Q: An asparagine sits among the helices of this site on an Hpt domain protein from Marinomonas, and a nanobody (VHH) is designed against it.

The target, possibly one domain of a larger protein, is: MIDHAHLDSLIQLLGKDTINTIRLEFVDDSNEKMAQLMQAWEKRDHQELRQVSHSLKSASLNMAMQVFAKQCQLIETAATQHSEQGMQAIIDGLPAIHQASLDELEAYFL

The starting nanobody is: EVQLVESGGGLVQPGGSLRLSCAASGFEIVPRFMSWVRQAPGKGLEWIGRIELLDLTDYNPSLQSLVTISRDNSKNTLYLQMNSLRAEDTATYYCARNIYFKDEFDYWGQGTTVTVSS

How does the binder meet that asparagine?

A: It is target Asn62, numbering sequentially along each chain rather than by an antibody scheme. Binder Phe33 of CDR1 and Glu52, Leu53 and Leu56 of CDR2 gather around it. From CDR3, Tyr100 and Phe101 lie against target Ile22 and Glu25, while Lys102 pairs with target Glu32. All the structures and outcomes here are computer predictions, and none is a measurement of binding.

Q: What does p.Arg32Glu do in the binder's CDR1?

A: It is predicted to stabilize the complex, and this mutant becomes the working design. Neither arginine nor glutamate holds a lasting contact with the target here, although binder Leu56 gains packing against target Leu61. The local contacts do not explain why reversing the charge helps.

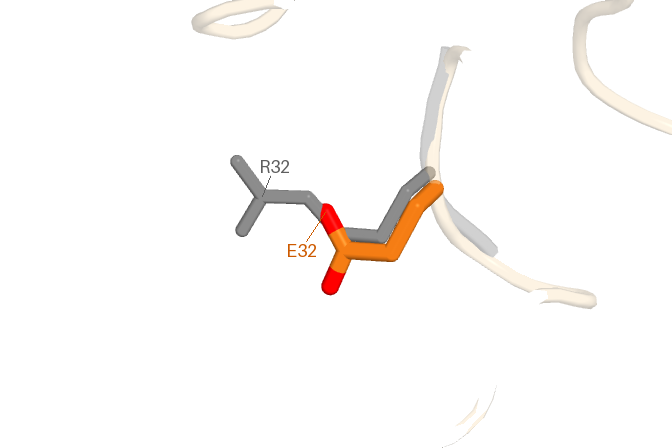
The p.Arg32Glu site has no target residue near enough to draw; close-ups show the old side chain in gray, the new in orange and any target residues in blue. Each close-up shows one of several predicted models, with close polar atoms joined by dashes; the description keeps to bonds found in a majority of the models.

Q: And p.Lys102Arg, in CDR3?

A: That mutation is predicted to destabilize the complex, so lysine stays. In the working design, Lys102 forms salt bridges with target Asp29 and Glu32, whereas arginine keeps only Glu32. Elsewhere, binder Glu52 loses its hydrogen bond to target Ser58, and Phe101 gains contact with target Asn62. The charge is unchanged, so lysine's compact tip may simply fit this acidic pair better.

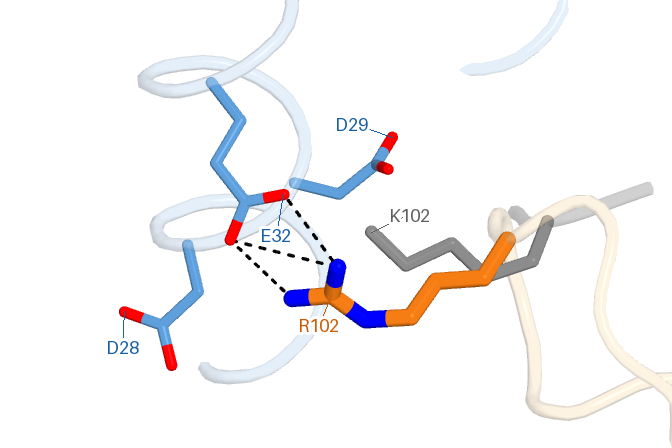
Binder p.Lys102Arg is shown with target Asp28, Asp29 and Glu32.

Q: What about p.Lys102Asn at the same position?

A: It is predicted to destabilize the complex greatly and is dropped. The short, neutral asparagine only grazes target Asp29, and the salt bridges are gone. Binder Phe33 also comes away from target Asn62. Since arginine costs less, the likely reading is that this acidic patch needs a positive charge with enough reach.

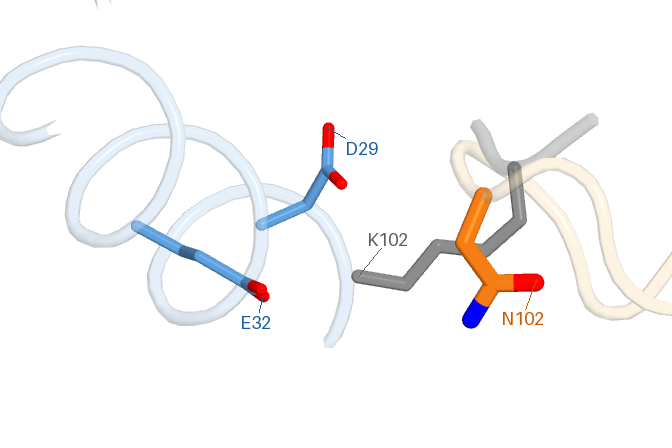
Target Asp29 and Glu32 appear beside binder p.Lys102Asn.

Q: How does p.Thr57Lys in CDR2 fare?

A: The predicted stability of the complex is essentially unchanged, and the working design keeps threonine. Neither side chain engages the target consistently, so the added charge has no evident partner. Binder Val30 picks up packing against target Leu14, without a clear net benefit.

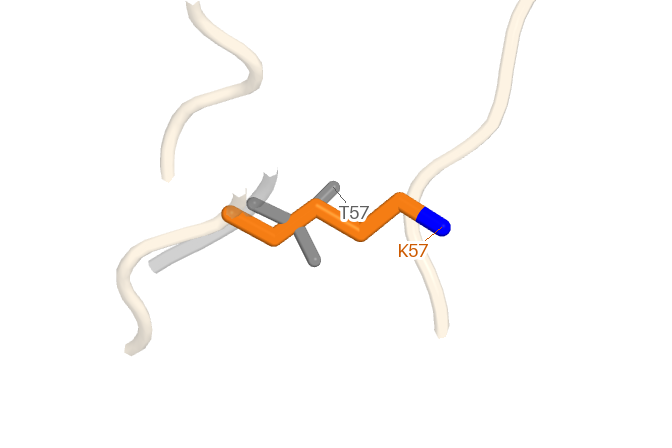
Binder p.Thr57Lys is shown with no target residue within drawing distance.

Q: What happens with p.Pro31Ser in CDR1?

A: Serine is predicted to stabilize the complex, and it joins Glu32 in the working design. Proline only brushes target Leu14, Thr18 and Ile22, while serine settles against Leu14. Its binder neighbor Val30 gains packing with target Leu13 and Leu14, although Leu53 loses its packing with target Asn62. Removing proline's backbone constraint may let the loop lie closer to these leucines.

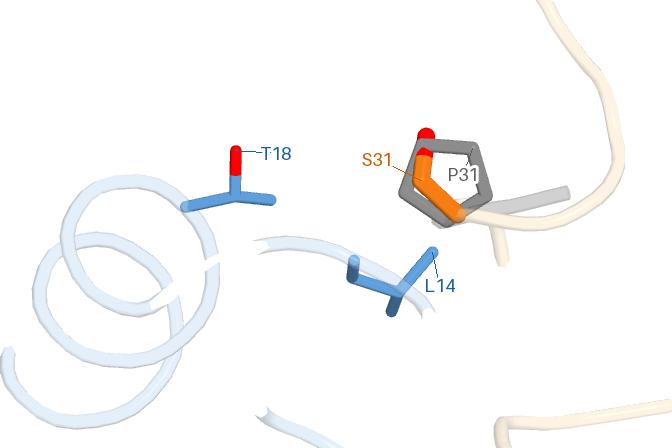
Binder p.Pro31Ser is drawn with target Leu14 and Thr18.

Q: With Ser31 in place, what does p.Lys102Arg do?

A: Again it is predicted to destabilize the complex, and lysine is retained. This time arginine bridges target Glu25 and Glu32, in place of lysine's Asp29 and Glu32. Both arginine mutants give up the Asp29 bridge, which suggests that the acidic partners are not interchangeable.

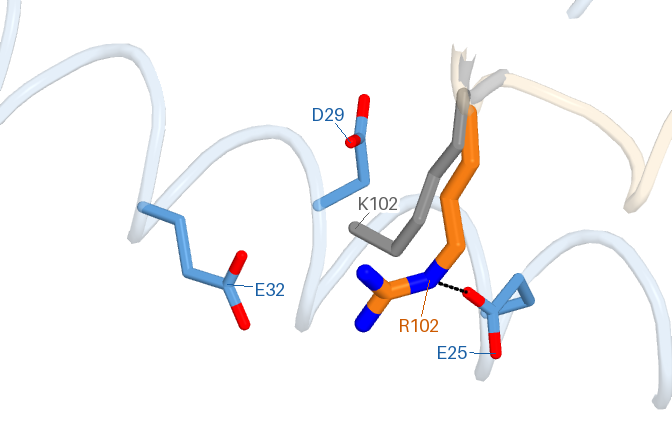
Binder p.Lys102Arg appears with target Glu25, Asp29 and Glu32.

Q: What is the effect of p.Phe101Asn, next door in CDR3?

A: A large destabilization of the complex is predicted, so the mutant is set aside. Phe101 nestles among target Ile22, Glu25, Phe26, Asp29, Ala59 and Met63, and makes a backbone hydrogen bond with Lys33. With asparagine, the prediction yields no reliable placement, so new contacts cannot be described. A small polar amide is presumably a poor substitute for a ring in this largely hydrophobic pocket.

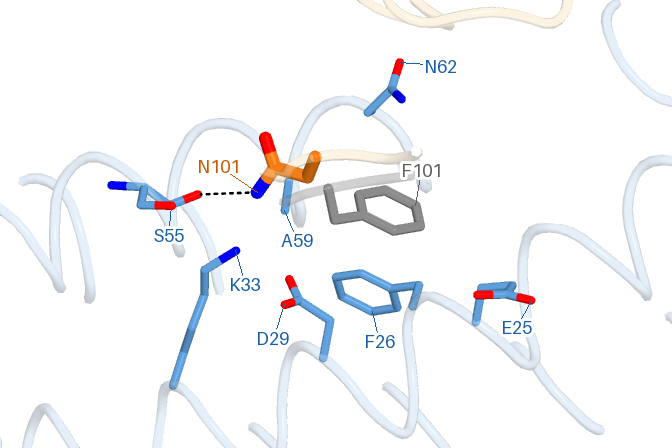
Binder p.Phe101Asn is shown among target residues including Phe26, Asp29, Ala59 and Asn62.

Q: And p.Phe101Trp?

A: Tryptophan, too, is predicted to destabilize the complex severely and is not kept. It still contacts target Ile22, Phe26, Ala59 and Met63 and adds Asn62, but loses Glu25, Asp29 and the bond to Lys33. Binder Phe33 leaves target Asn62, and Glu52 loses its hydrogen bonds to Ser58 and Asn62, while Leu53 gains target Leu14. The larger ring may crowd the arrangement around Asn62.

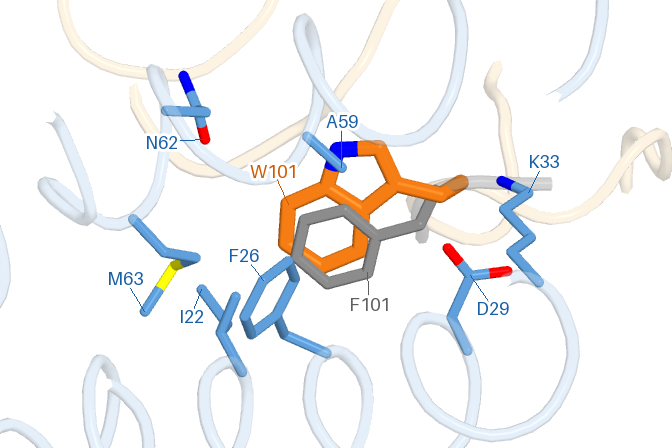
Target Ile22, Phe26, Ala59, Asn62 and Met63 are among the residues drawn around binder p.Phe101Trp.

Q: Back in CDR1, how does p.Phe33Asn turn out?

A: It is predicted to destabilize the complex strongly, and phenylalanine remains. The ring rests against target Asn62, whereas the new asparagine finds no persistent partner. Target Asn62 also loses its hydrogen bond with binder Glu52 and its packing with Leu56, though Leu53 gains target Leu14. Phe33 may therefore support its CDR2 neighbors as well as making its own contact.

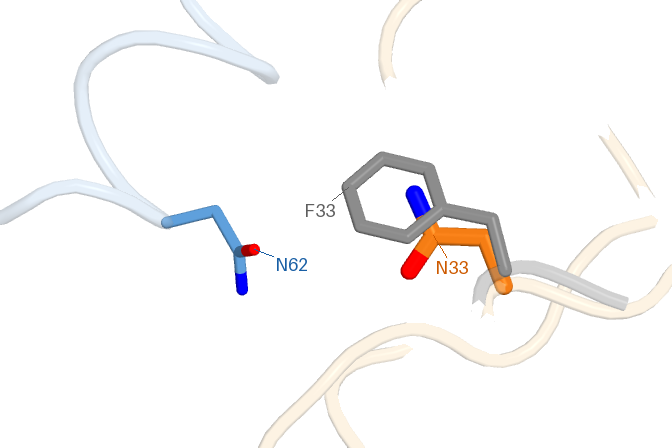
Binder p.Phe33Asn is drawn beside target Asn62.

Q: What does the prediction say for p.Phe101Ile?

A: The complex is predicted to be greatly destabilized, so the working design stands. Of the target residues surrounding phenylalanine, isoleucine touches only Asp29, and binder Lys102 loses its salt bridge to target Glu32. Hydrophobicity alone seems insufficient: a short, branched side chain probably cannot reach as far into the pocket as a flat ring.

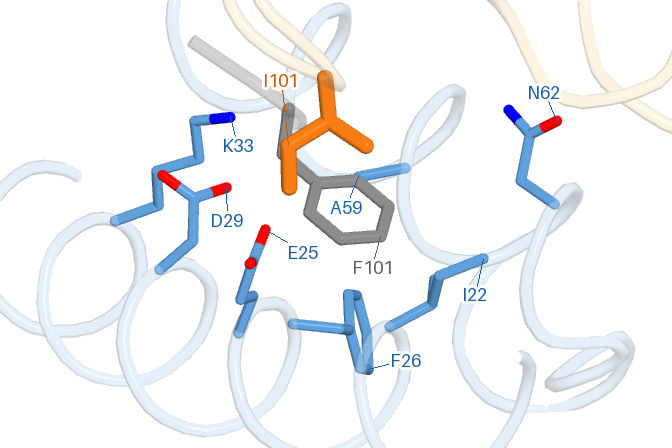
Binder p.Phe101Ile appears with target residues including Ile22, Phe26, Asp29 and Ala59.

Q: How about p.Leu56Phe in CDR2?

A: This mutation is predicted to destabilize the complex sharply and is discarded. Leucine lies against target Leu61 and Asn62, while phenylalanine leaves both and meets His6 instead. Binder Leu53 gains target Leu14. The bulkier, more rigid ring apparently cannot use the space that leucine occupies.

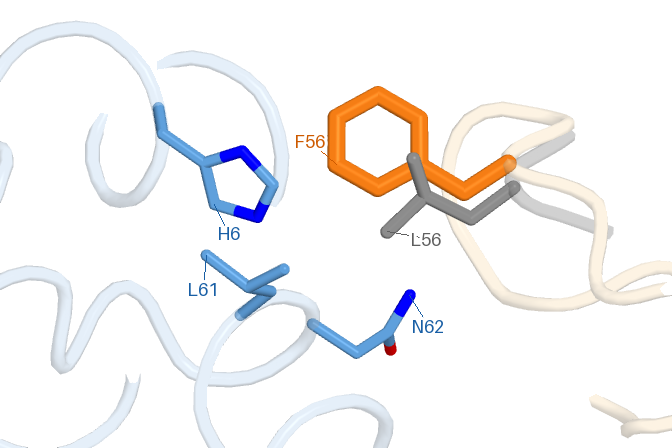
Target His6, Leu61 and Asn62 are shown with binder p.Leu56Phe.

Q: What follows from p.Phe101Tyr, which adds a hydroxyl?

A: Even that addition is predicted to destabilize the complex greatly, and Phe101 stays. Tyrosine preserves much of the pocket packing and the backbone bond to target Lys33, but trades Glu25 and Asp29 for packing and a hydrogen bond with Asn62. Binder Phe33 and Glu52 lose their packing with Asn62, Lys102 loses its bridge to target Asp29, and Leu53 gains target Leu14. As with tryptophan, a new contact with Asn62 seems to come at the expense of existing ones.

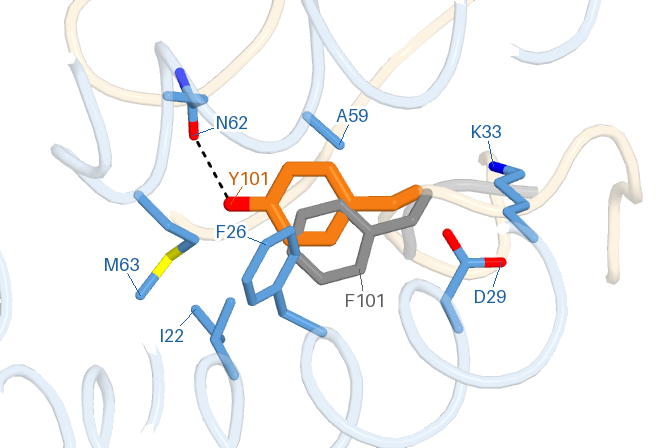
Binder p.Phe101Tyr is drawn with target residues including Phe26, Lys33, Asn62 and Met63.

Q: What does p.Glu52Leu do in CDR2?

A: Leucine is predicted to destabilize the complex and is not carried forward. It still touches target Asn62, but its side chain cannot make glutamate's hydrogen bonds to Ser58 and Asn62. Binder Phe33, Leu54 and Lys102 lose contacts with target Asn62, His6 and Asp29, respectively. Binder Asp58 now bonds to target Ser58, and Leu53 and Leu54 gain target Leu14 and Leu13, but these gains apparently fall short of compensating.

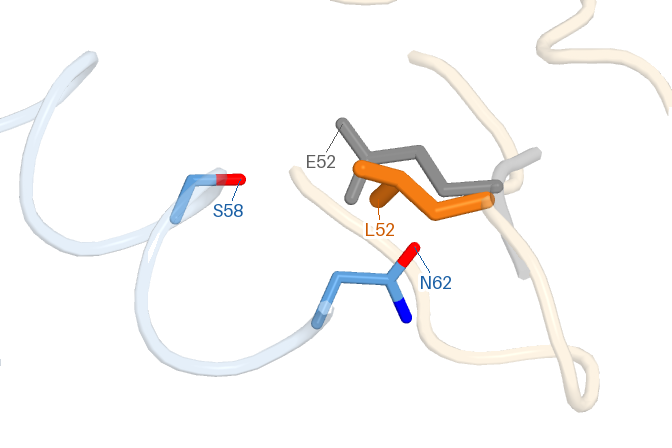
Binder p.Glu52Leu is shown next to target Ser58 and Asn62.

Q: And p.Phe33Leu in CDR1?

A: The prediction is a strongly destabilized complex, so Phe33 is kept. Leucine makes no sustained target contact, and binder Leu56 again loses its packing with target Asn62. With both a polar and an aliphatic replacement faring badly, the ring's size and shape are probably what matter.

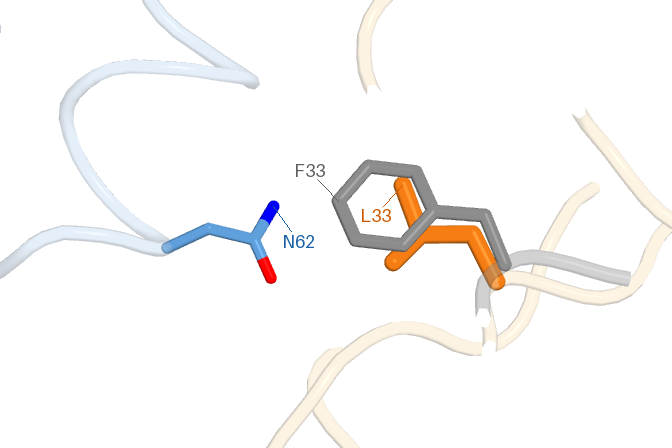
Target Asn62 appears alongside binder p.Phe33Leu.

Q: How does the mutant with p.Leu53Glu in CDR2 compare?

A: Glutamate is predicted to destabilize the complex by a wide margin, and leucine stays. Leu53 contacts target Leu10 and Ile22 and has a backbone hydrogen bond with Asn62. Glutamate keeps Leu10 and also bonds to Asn62, but exchanges Ile22 for Leu14. Placing a charge among leucines is probably costly. Binder Glu52, Leu56 and Lys102 also lose contacts with target Ser58, Asn62 and Asp29, respectively, while binder Asp58 gains Ser58 and Phe101 gains Asn62.

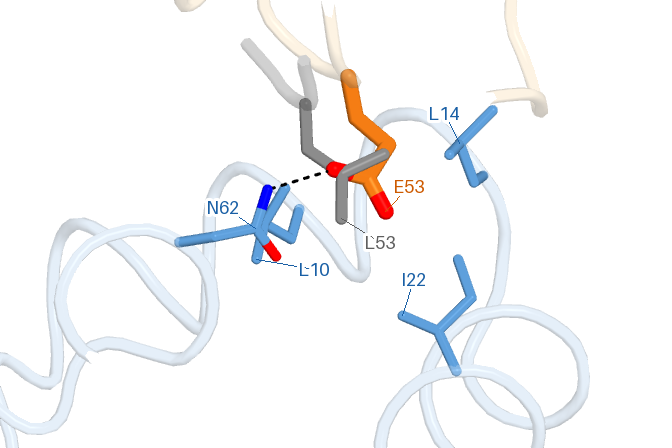
Binder p.Leu53Glu is drawn with target Leu10, Leu14, Ile22 and Asn62.

Q: What about the adjacent p.Leu54Ile?

A: It is predicted to destabilize the complex, leaving the working design as it is. Leucine spans target His6, Ser9 and Leu10, whereas isoleucine reaches only Leu10. Binder Ser31 loses target Leu14, although Leu53 regains packing with target Asn62. Branching nearer the backbone likely lets the side chain cover less of this helix.

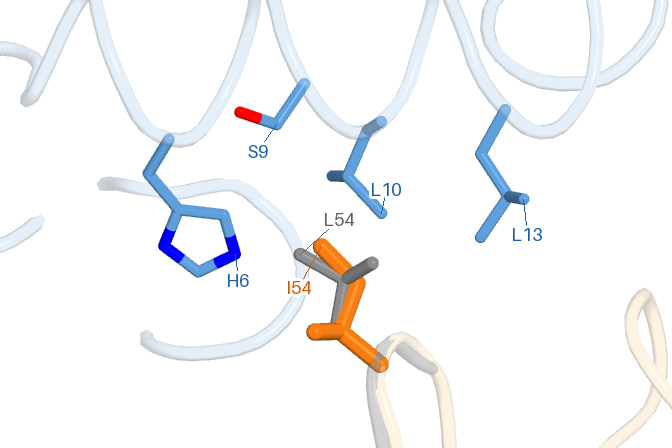
Target His6, Ser9, Leu10 and Leu13 are shown around binder p.Leu54Ile.

Q: What happens with p.Tyr100Arg in CDR3?

A: Arginine is predicted to stabilize the complex and enters the working design. Tyrosine leans against target Ile22 and Glu25. Arginine keeps the Ile22 contact and forms a salt bridge with Glu25, and binder Leu53 recovers its packing with target Asn62. A hydrocarbon stem with a positive tip plausibly suits this boundary between hydrophobic and acidic surface.

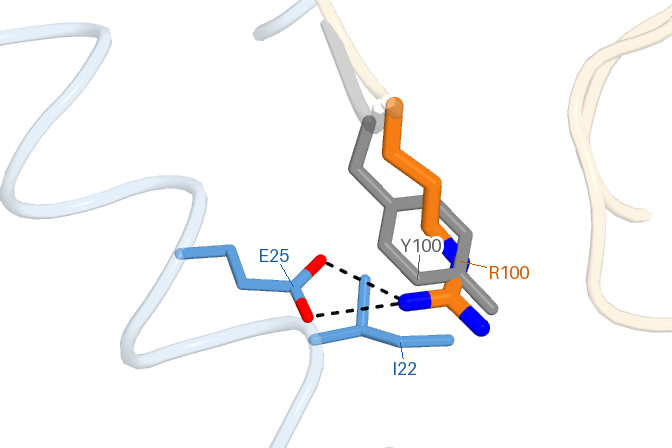
Binder p.Tyr100Arg appears with target Ile22 and Glu25.

Q: Which design comes out best overall?

A: The one combining p.Pro31Ser, p.Arg32Glu and p.Tyr100Arg. It is predicted to form a much more stable complex than the starting nanobody, and its interface is modelled with confidence.

Its sequence is: EVQLVESGGGLVQPGGSLRLSCAASGFEIVSEFMSWVRQAPGKGLEWIGRIELLDLTDYNPSLQSLVTISRDNSKNTLYLQMNSLRAEDTATYYCARNIRFKDEFDYWGQGTTVTVSS

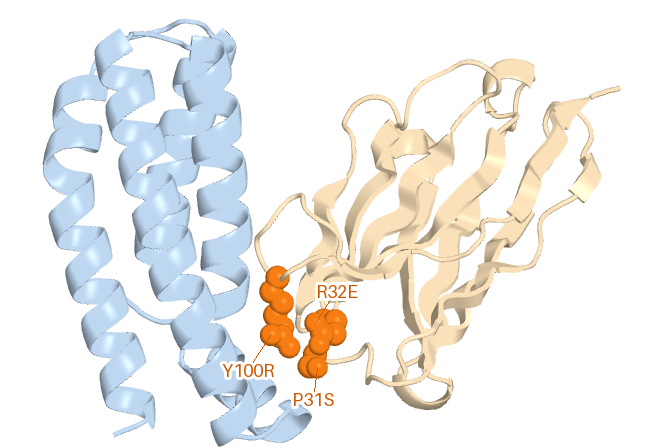
The whole final complex shows the target in pale blue and the binder in pale orange, with side chains that differ from the start as orange spheres.

Q: So what does this target want from a binder?

A: The predictions favor phenylalanine at binder position 101, in the pocket lined by target Ile22, Phe26, Ala59 and Met63. On either side they favor long, positive side chains: Arg100 for target Glu25, and Lys102 for target Asp29 and Glu32. Around target Asn62 they prefer the binder's aromatic Phe33, hydrogen-bonding Glu52 and aliphatic Leu56. Binder Leu53 and Leu54 cover the surface around target Leu10, while Val30 and a small Ser31 meet the patch at target Leu13 and Leu14. Glutamate is favored over arginine at binder position 32, for no clear structural reason.

The predictions argue against swapping either phenylalanine for the alternatives tried, placing an acid at 53 or a bulky ring at 56, and removing the charge at 102. Even close substitutes, such as tyrosine at 101, arginine at 102 and isoleucine at 54, are expected to weaken binding, so this site appears to select for side-chain shape as well as chemistry.